# Minibinder variants against a Parasutterella GNAT-family toxin

The target was the GNAT-family toxin component of a toxin-antitoxin system from Parasutterella.

Target sequence: MLVFEKLEPAVHNRQQFSCGNEELDVFLKKYAAQNQRISQSTTHVLANTERREEILGFITLCSSSLSIEDLNPSDLRRLPRYPIPAIKIARLAVSSRFQGNKVGSALLGHAVRSALKVREDIGVRALIVDAKTPEVASFYTKFGFKKTKNSPLYLYLFV

Starting binder sequence: GPNYGNFKNEEEAQAYVDKFVDLARKKAPDEDINAVLSIIKEGARKAPDARDVILARIRKHLAKVEDIRFFVKIFKLFIAVVKAGQ

Co-folded model of the target and the binder:
Amino acid sequence: MLVFEKLEPAVHNRQQFSCGNEELDVFLKKYAAQNQRISQSTTHVLANTERREEILGFITLCSSSLSIEDLNPSDLRRLPRYPIPAIKIARLAVSSRFQGNKVGSALLGHAVRSALKVREDIGVRALIVDAKTPEVASFYTKFGFKKTKNSPLYLYLFV
Amino acid sequence: GPNYGNFKNEEEAQAYVDKFVDLARKKAPDEDINAVLSIIKEGARKAPDARDVILARIRKHLAKVEDIRFFVKIFKLFIAVVKAGQ
């Protein structure tokens, strides 16, 4: 059974994780737990309950905001004049052993669910992401994210 | 007043979302799921009021479902409706 769990160093085997991107691998191995302890960000892993130590993928979330100056004109008409409260997808990585649309879409779906849960206590309207490449941006636009007005690699999704 | 397009009212739009979720839960044939999906997408495309009701109803299901494979199906419906409104 697949579940999302908050990263727990005593349970999840970070040392064997590889996604084909060294910076993401290093973040999970060295920085994710530390950032979590100081509440800089929260990392959730996709795991199988029968083998919880194996990390299929991870997603790292933190609070942020979306400037109204970045919105497409069609989105501006229905919004207040101040910054839009958001959750940033700081990192999203799929293990090389499990790569496919299924794990990636599950991780992204988890970000949406997290925003809906936070929304019960704190206003959150959007997810945002800084895609480092056009290929990464294409993954997000496939899932309905829009490019911001001034940056094709900075994307948002109202949830 | 609100315009629900292809739907009689708010409740009918919500019922189609609930039907999609029920069919997905039962692992119904793709043709049955896709037929309901098409109705939801077209309704959402035609009327912003219907789209808002549809999205709100989908969010309620997303908040409740714990099974990840089932959740991903509902999430894909959410994305399809978002894109239909663009």
């Amino acid at each position: 059974m697949l579940v999302f769990e908050k990263l727990e160093p005593a349970v999840h085997n970070r040392q064997q994780f590889s996604c084909g991107n060294e910076e993401l691998d290093v973040f999970l191995k060295k920085y994710a737990a530390q950032n979590q302890r100081i509440s800089q960000s929260t990392t959730h892993v996709l795991a199988n309950t029968e083998r919880r130590e194996e990390i299929l993928g991870f997603i790292t979330l933190c609070s942020s905001s979306l400037s109204i100056e970045d919105l497409n004109p069609s989105d501006l008409r229905r919004l207040p004049r101040y910054p839009i409260p958001a959750i940033k997808i700081a990192r999203l990585a799929v293990s090389s052993r499990f790569q496919g649309n299924k794990v990636g879409s599950a991780l992204l779906g988890h970000a949406v669910r997290s925003a809906l849960k936070v929304r019960e206590d704190i206003g959150v309207r959007a997810l945002i992401v800084d895609a480092k490449t056009p290929e990464v941006a294409s993954f997000y636009t496939k899932f309905g994210f829009k490019k911001t007005k001034n940056s094709p690699l900075y994307l948002y999704l109202f949830v | 007043g609100p315009n629900y397009g292809n739907f009689k009212n708010e409740e009918e739009a919500q019922a189609y979302v609930d039907k999609f979720v029920d069919l997905a839960r039962k692992k119904a044939p793709d043709e049955d799921i896709n037929a309901v999906l098409s109705i939801i997408k077209e309704g959402a495309r035609k009327a912003p009021d219907a789209r808002d009701v549809i999205l709100a109803r989908i969010r309620k299901h997303l908040a409740k479902v714990e099974d990840i494979r089932f959740f991903v199906k509902i999430f894909k419906l959410f994305i399809a409706v978002v894109k239909a409104g663009q």

All structures, along with every gain, loss or tie in binding, were computed rather than measured.

## Round 1: N6G and K83M

The binder's N6 lay in a loop without lasting target contact. K83, on helix 4, hydrogen-bonded to the backbone of target K142 and rested against K142 and G144.

N6G with K83M rendered the binder neither more nor less potent in predicted binding, and the start remained the running best. G6 stayed off the target, and M83 kept only the G144 contact, suggesting that the lysine's charge and hydrogen bond were dispensable.

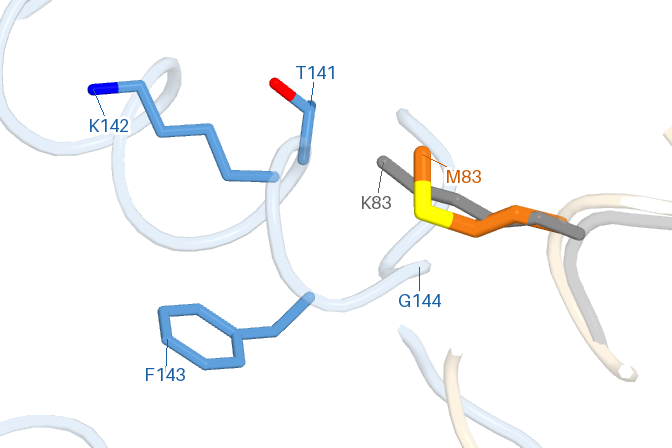
K83M, with the old side chain in gray, the new one in orange and target T141, K142, F143 and G144 in blue. The close-ups each come from a single predicted structure, whose polar contacts are dashed; the discussion ignores those that don't recur across predictions.

## Round 2: R59I and I79W

R59, on binder helix 3, lay against target L116 and V159, near the like-charged R119. I79, on helix 4, touched target F143.

Judged against the running best, the variant's predicted hold was far looser, and it was dropped. It could not be placed reliably on the target. Tryptophan may have been too bulky beside F143, but either mutation could have been responsible.

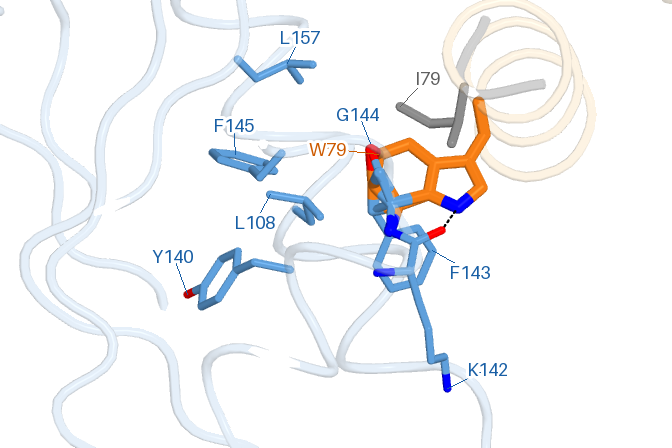
I79W among target L108, Y140, F143, F145 and L157.

## Round 3: F71D and Q86D

F71, on binder helix 4, covered target G109 and R113, while the terminal Q86 leaned on target K146.

Together, the mutations spared predicted affinity, and neither was kept. D71 still touched R113 and formed a salt bridge with it, as D86 did with K146. However, binder V65 lost its backbone hydrogen bond to R113, and binder I68 parted from target V3. The new charge pairs may have offset these losses.

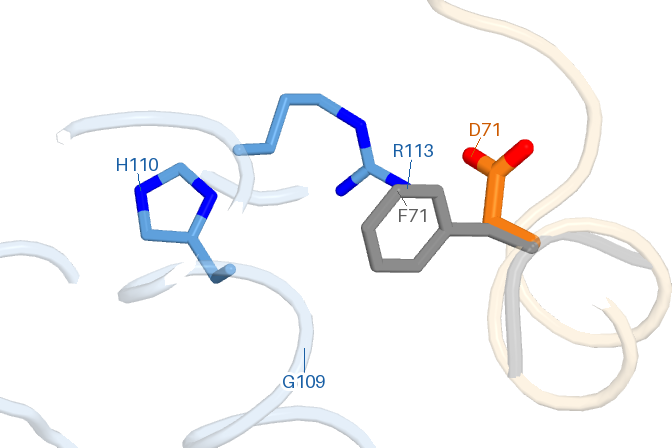
F71D beside target G109, H110 and R113.

## Round 4: R59I and K83A

These mutations replaced the binder arginine beside target L116 and V159 and the lysine beside target K142 and G144.

Due to the pair, the modelled interaction was severely undermined, and the start was retained. No dependable binding geometry emerged. Shortening both side chains may have withdrawn support from both helices, although their effects could not be separated.

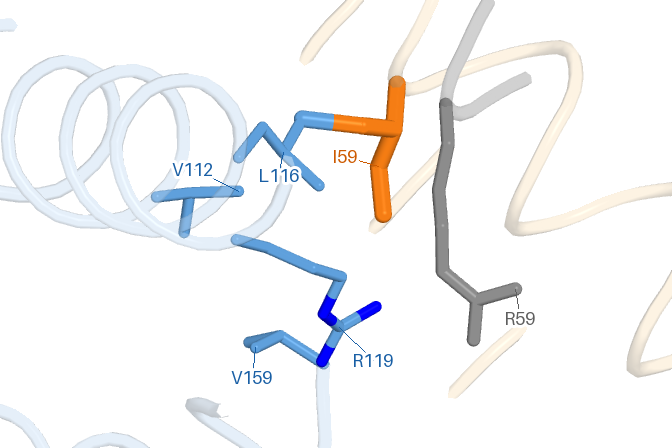
R59I with target V112, L116, R119 and V159.

## Round 5: R59P and F75Y

The binder's F75, on helix 4, sat in a hydrophobic patch formed by target L108, G109, V112 and F143. R59 touched target L116 and V159.

R59P with F75Y was predicted to render the binder far less potent at binding, and both were discarded. The complex was too uncertain to show contacts. Proline could have distorted helix 3, and burying tyrosine's hydroxyl could also have been costly.

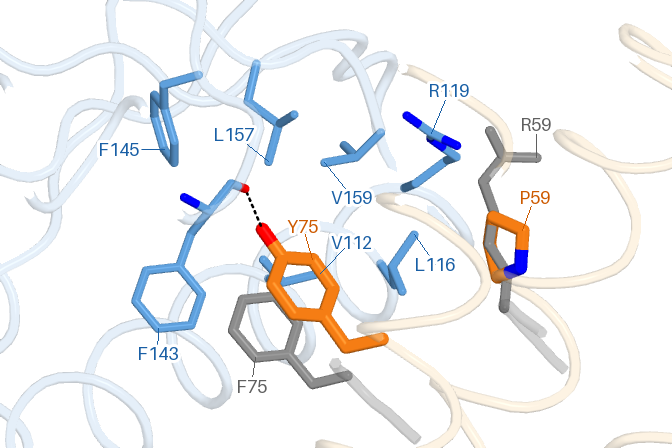
F75Y and R59P with target V112, L116, R119, F143 and V159.

## Round 6: I68Y and K83Y

Early in binder helix 4, I68 lay along target strand residues L2, V3 and F4. At the other end, K83 met target K142 and G144.

Compared with the running best, this variant's computed hold was much looser, so it was set aside. Y68 touched target L2, L46 and A106 and hydrogen-bonded to the N101 backbone, but left V3 and F4. Y83 kept G144 and bonded to the backbone of target T141 instead of K142. The new hydrogen bonds apparently could not make up for a poorer fit of one or both rings.

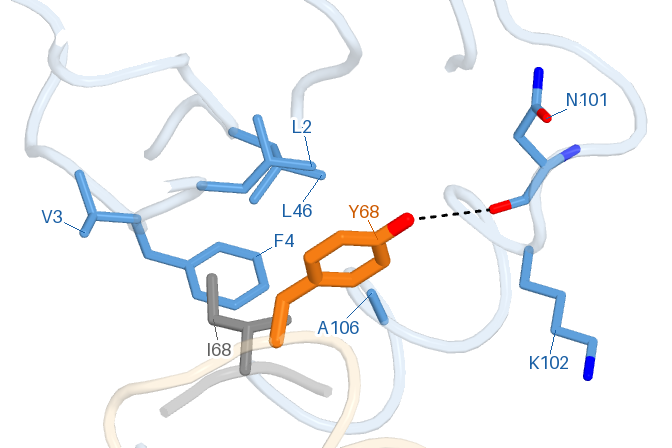
I68Y among target L2, V3, F4, L46, N101 and A106.

## Round 7: R59W

Only the binder's R59 changed, at its site against target L116 and V159.

The R59W mutation heavily compromised predicted affinity and was not kept. With no reliable placement of the binder, contacts could not explain the loss. Removing the like charge near target R119 might have seemed helpful, but a rigid indole perhaps could not fit where flexible arginine had.

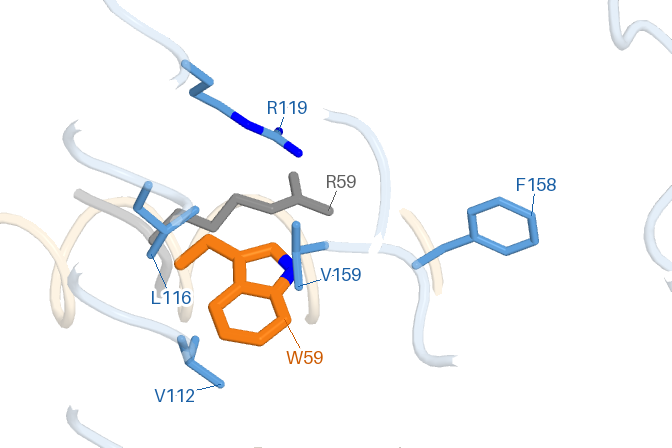
R59W near target V112, L116, R119, F158 and V159.

## Round 8: E66W and F78M

The binder's loop residue E66 only grazed target R113, and F78, on helix 4, rested on target V159.

Due to these mutations, the predicted interaction was undermined, and the running best stood. W66 remained marginal to the interface, while M78 touched target V112 instead of V159. Losing the aromatic contact was a plausible cause, though it was not tested alone.

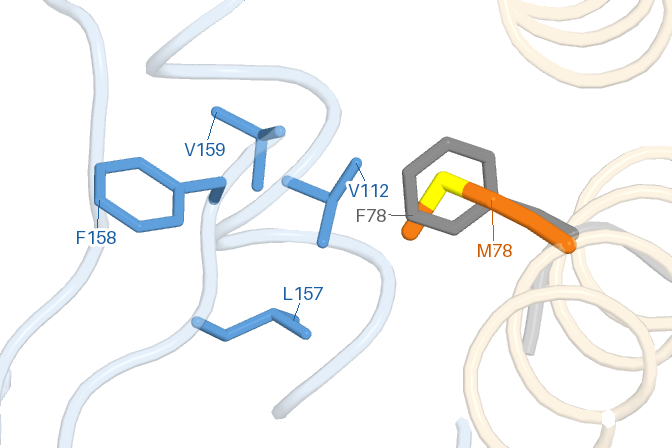
F78M with target V112, L157, F158 and V159.

## Round 9: F75I

The ring of binder F75 spanned target L108, G109, V112 and F143.

F75I rendered the binder less potent in modelled binding, so phenylalanine stayed. I75 reached only G109. Hydrophobicity alone seemed insufficient here, since the shorter, branched side chain left most of the patch uncovered.

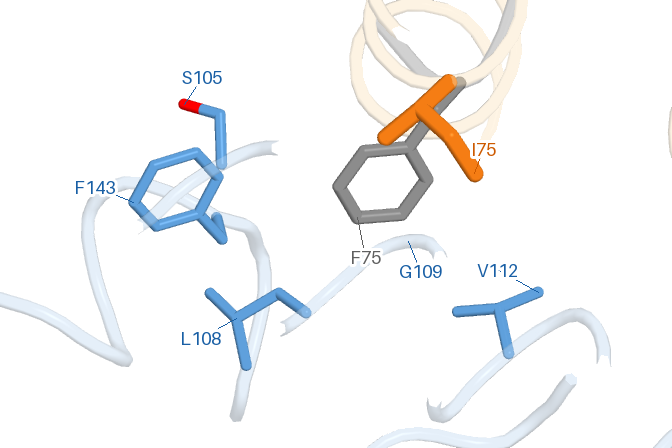
F75I facing target S105, L108, G109, V112 and F143.

## Round 10: K83D

The binder's K83 lay across target K142 and G144, hydrogen-bonding to the K142 backbone.

Judged against the running best, the K83D variant's expected hold was far looser, and it was rejected. Its position on the target was uncertain. Since methionine had been tolerated, losing the positive charge was an unlikely explanation. More probably, a short, negative side chain was ill suited to the nearby backbone carbonyls.

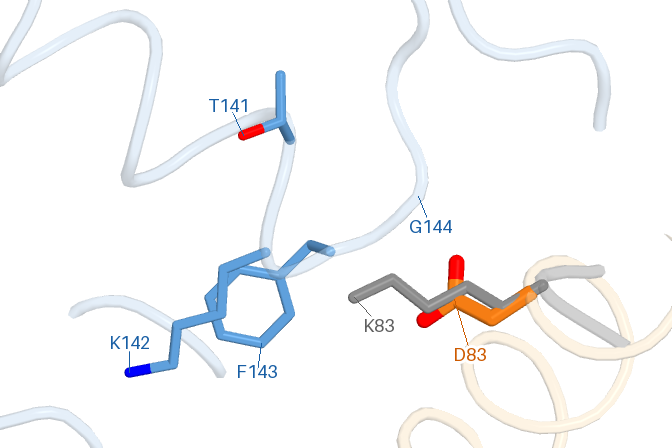
K83D, laid onto the earlier design's pose, beside target T141, K142, F143 and G144.

## Round 11: I68V and K76E

On binder helix 4, I68 contacted target L2, V3 and F4, whereas K76 merely brushed target S105.

The mutations greatly boosted predicted affinity, and the variant became the running best. V68 kept the strand contacts and added target L46, and E76 formed a salt bridge with target K102. Binder F71 gained target F4 and H110, and F75 gained S105. Meanwhile, binder R59 and F78 lost target V159, and binder L62 lost L116. The complementary charge, the smaller residue at 68, or both may have let helix 4 settle more favorably.

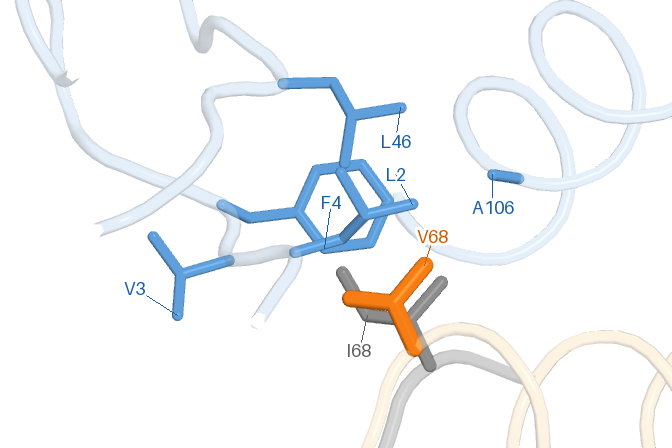
I68V among target L2, V3, F4, L46 and A106.

## Round 12: R69P and F70L

Near the start of binder helix 4, R69 skimmed target L2, and F70 had no persistent target contact.

Due to R69P and F70L, the computed interaction was reinforced, and both were carried forward. Neither new residue engaged the target steadily, but binder V72 gained target K102 while V68 lost V3. These contacts did not clearly explain the gain. Proline often suits a helix's first turn, so an effect on local shape was possible.

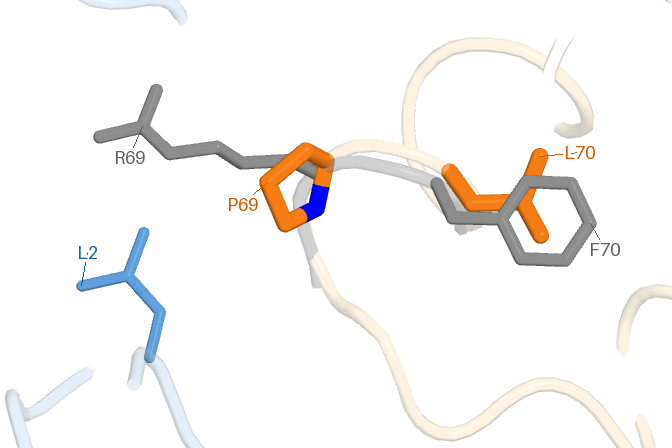
R69P and F70L near target L2.

## Round 13: F71L

In the running best, binder F71 touched target F4, G109, H110 and R113.

F71L rendered the binder more potent in predicted binding and joined the running best. L71 gave up F4 but kept the rest. Elsewhere, binder L62 and V68 regained target L116 and V3, respectively, and V72 added target S105. A smaller side chain that was still hydrophobic probably let its neighbors sit closer.

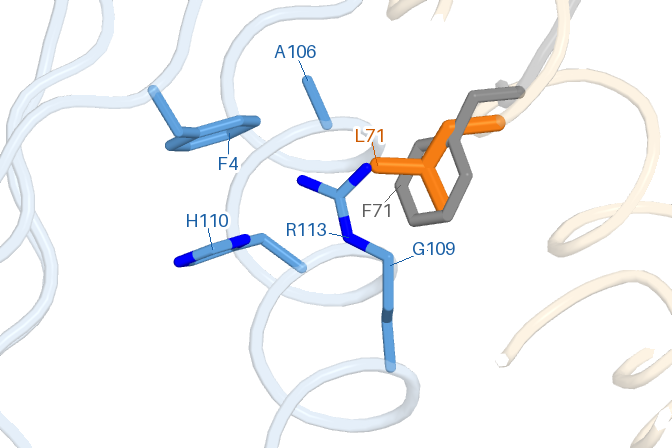
F71L with target F4, A106, G109, H110 and R113.

## Round 14: Y4F and A80S

Neither the binder's loop residue Y4 nor A80, on helix 4, made sustained contact with the target.

Relative to the running best, the variant's modelled hold was neither firmer nor looser, and it was not adopted. The new residues also stayed clear of the target, which probably explained the tie.

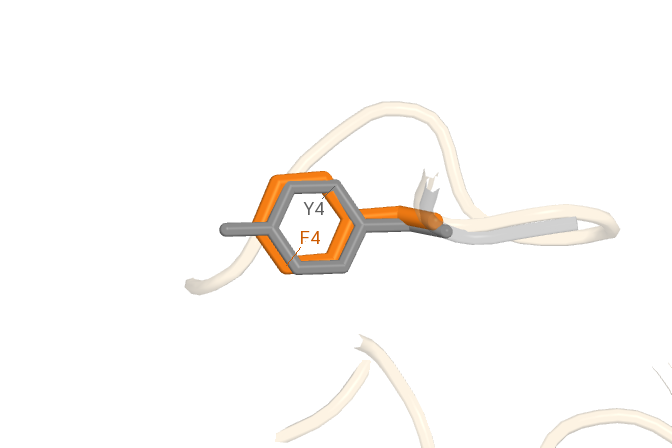
Y4F, with no target residue close enough to be drawn.

## Round 15: K46R and A63I

K46, on binder helix 2, had no stable target contact. A63, on helix 3, lightly touched target R113, L116 and K117.

The mutations spared computed affinity, leaving the running best unchanged. R46 remained out of contact, while I63 settled against L116. Extra contact with a leucine already covered by binder R59 and L62 seemed to add little.

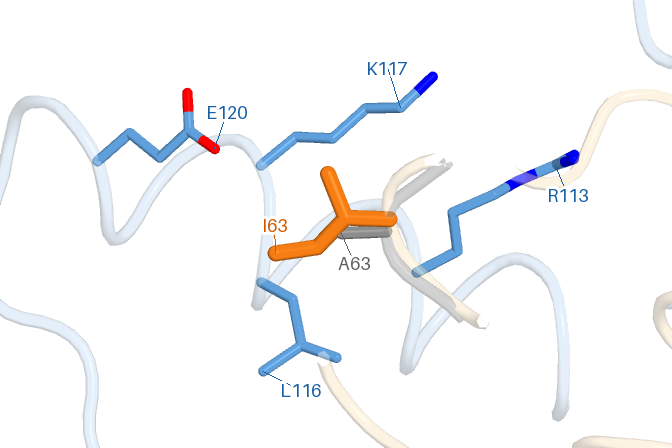
A63I beside target R113, L116, K117 and E120.

## Round 16: R59I and E76G

Binder R59 lay against target L116 and V159, close to R119, and binder E76 paired with target K102.

Due to R59I and E76G, the predicted interaction was undermined, and neither was kept. I59 retained only L116, G76 made no lasting contact, and binder F75 lost target S105. The missing salt bridge, glycine's weak helix preference and the shorter reach at 59 could each have contributed.

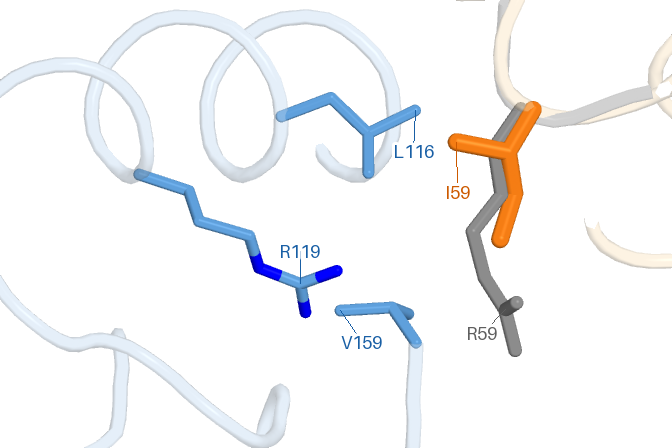
R59I with target L116, R119 and V159.

## The best design and what the predictions favored

The best design came from round 13 and carried I68V, R69P, F70L, F71L and K76E. It was predicted to bind far better than the start, with a confidently modelled interface.

Final binder sequence: GPNYGNFKNEEEAQAYVDKFVDLARKKAPDEDINAVLSIIKEGARKAPDARDVILARIRKHLAKVEDVPLLVKIFELFIAVVKAGQ

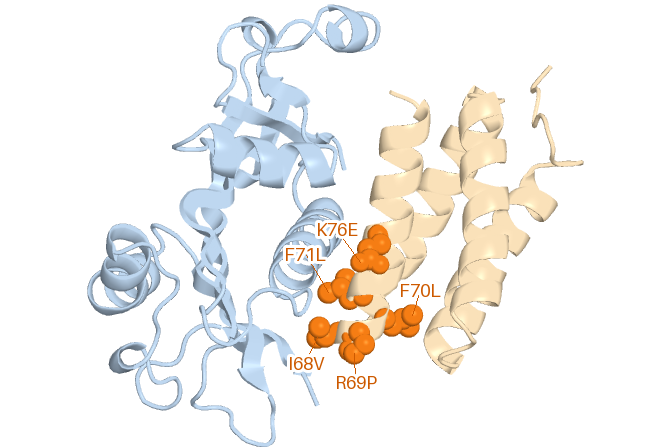
The whole final complex, with the target pale blue, the binder pale orange and side chains that differ from the start as orange spheres.

The predictions favored a closely fitted hydrophobic face on binder helix 4. This meant compact valine at 68 against the target's L2–F4 strand, leucine at 71 against G109, H110 and R113, and phenylalanine at 75 reaching L108, V112 and F143. Binder V72, F78 and I79 completed the face. Alongside it, they favored glutamate at 76 opposite target K102 and a long, flexible residue at 83, either lysine or methionine. V68 with E76, and P69 with L70, were introduced only as pairs.

Outside helix 4, the best design kept R59 and L62 against target L116, and V65's backbone bond to target R113. Every variant that replaced R59 had weaker predicted binding, though only tryptophan was tested alone. The predictions also argued against isoleucine at 75 and aspartate at 83 and, less directly, against bulky aromatics at 68, 79 or 83, tyrosine at 75, glycine at 76 and methionine at 78.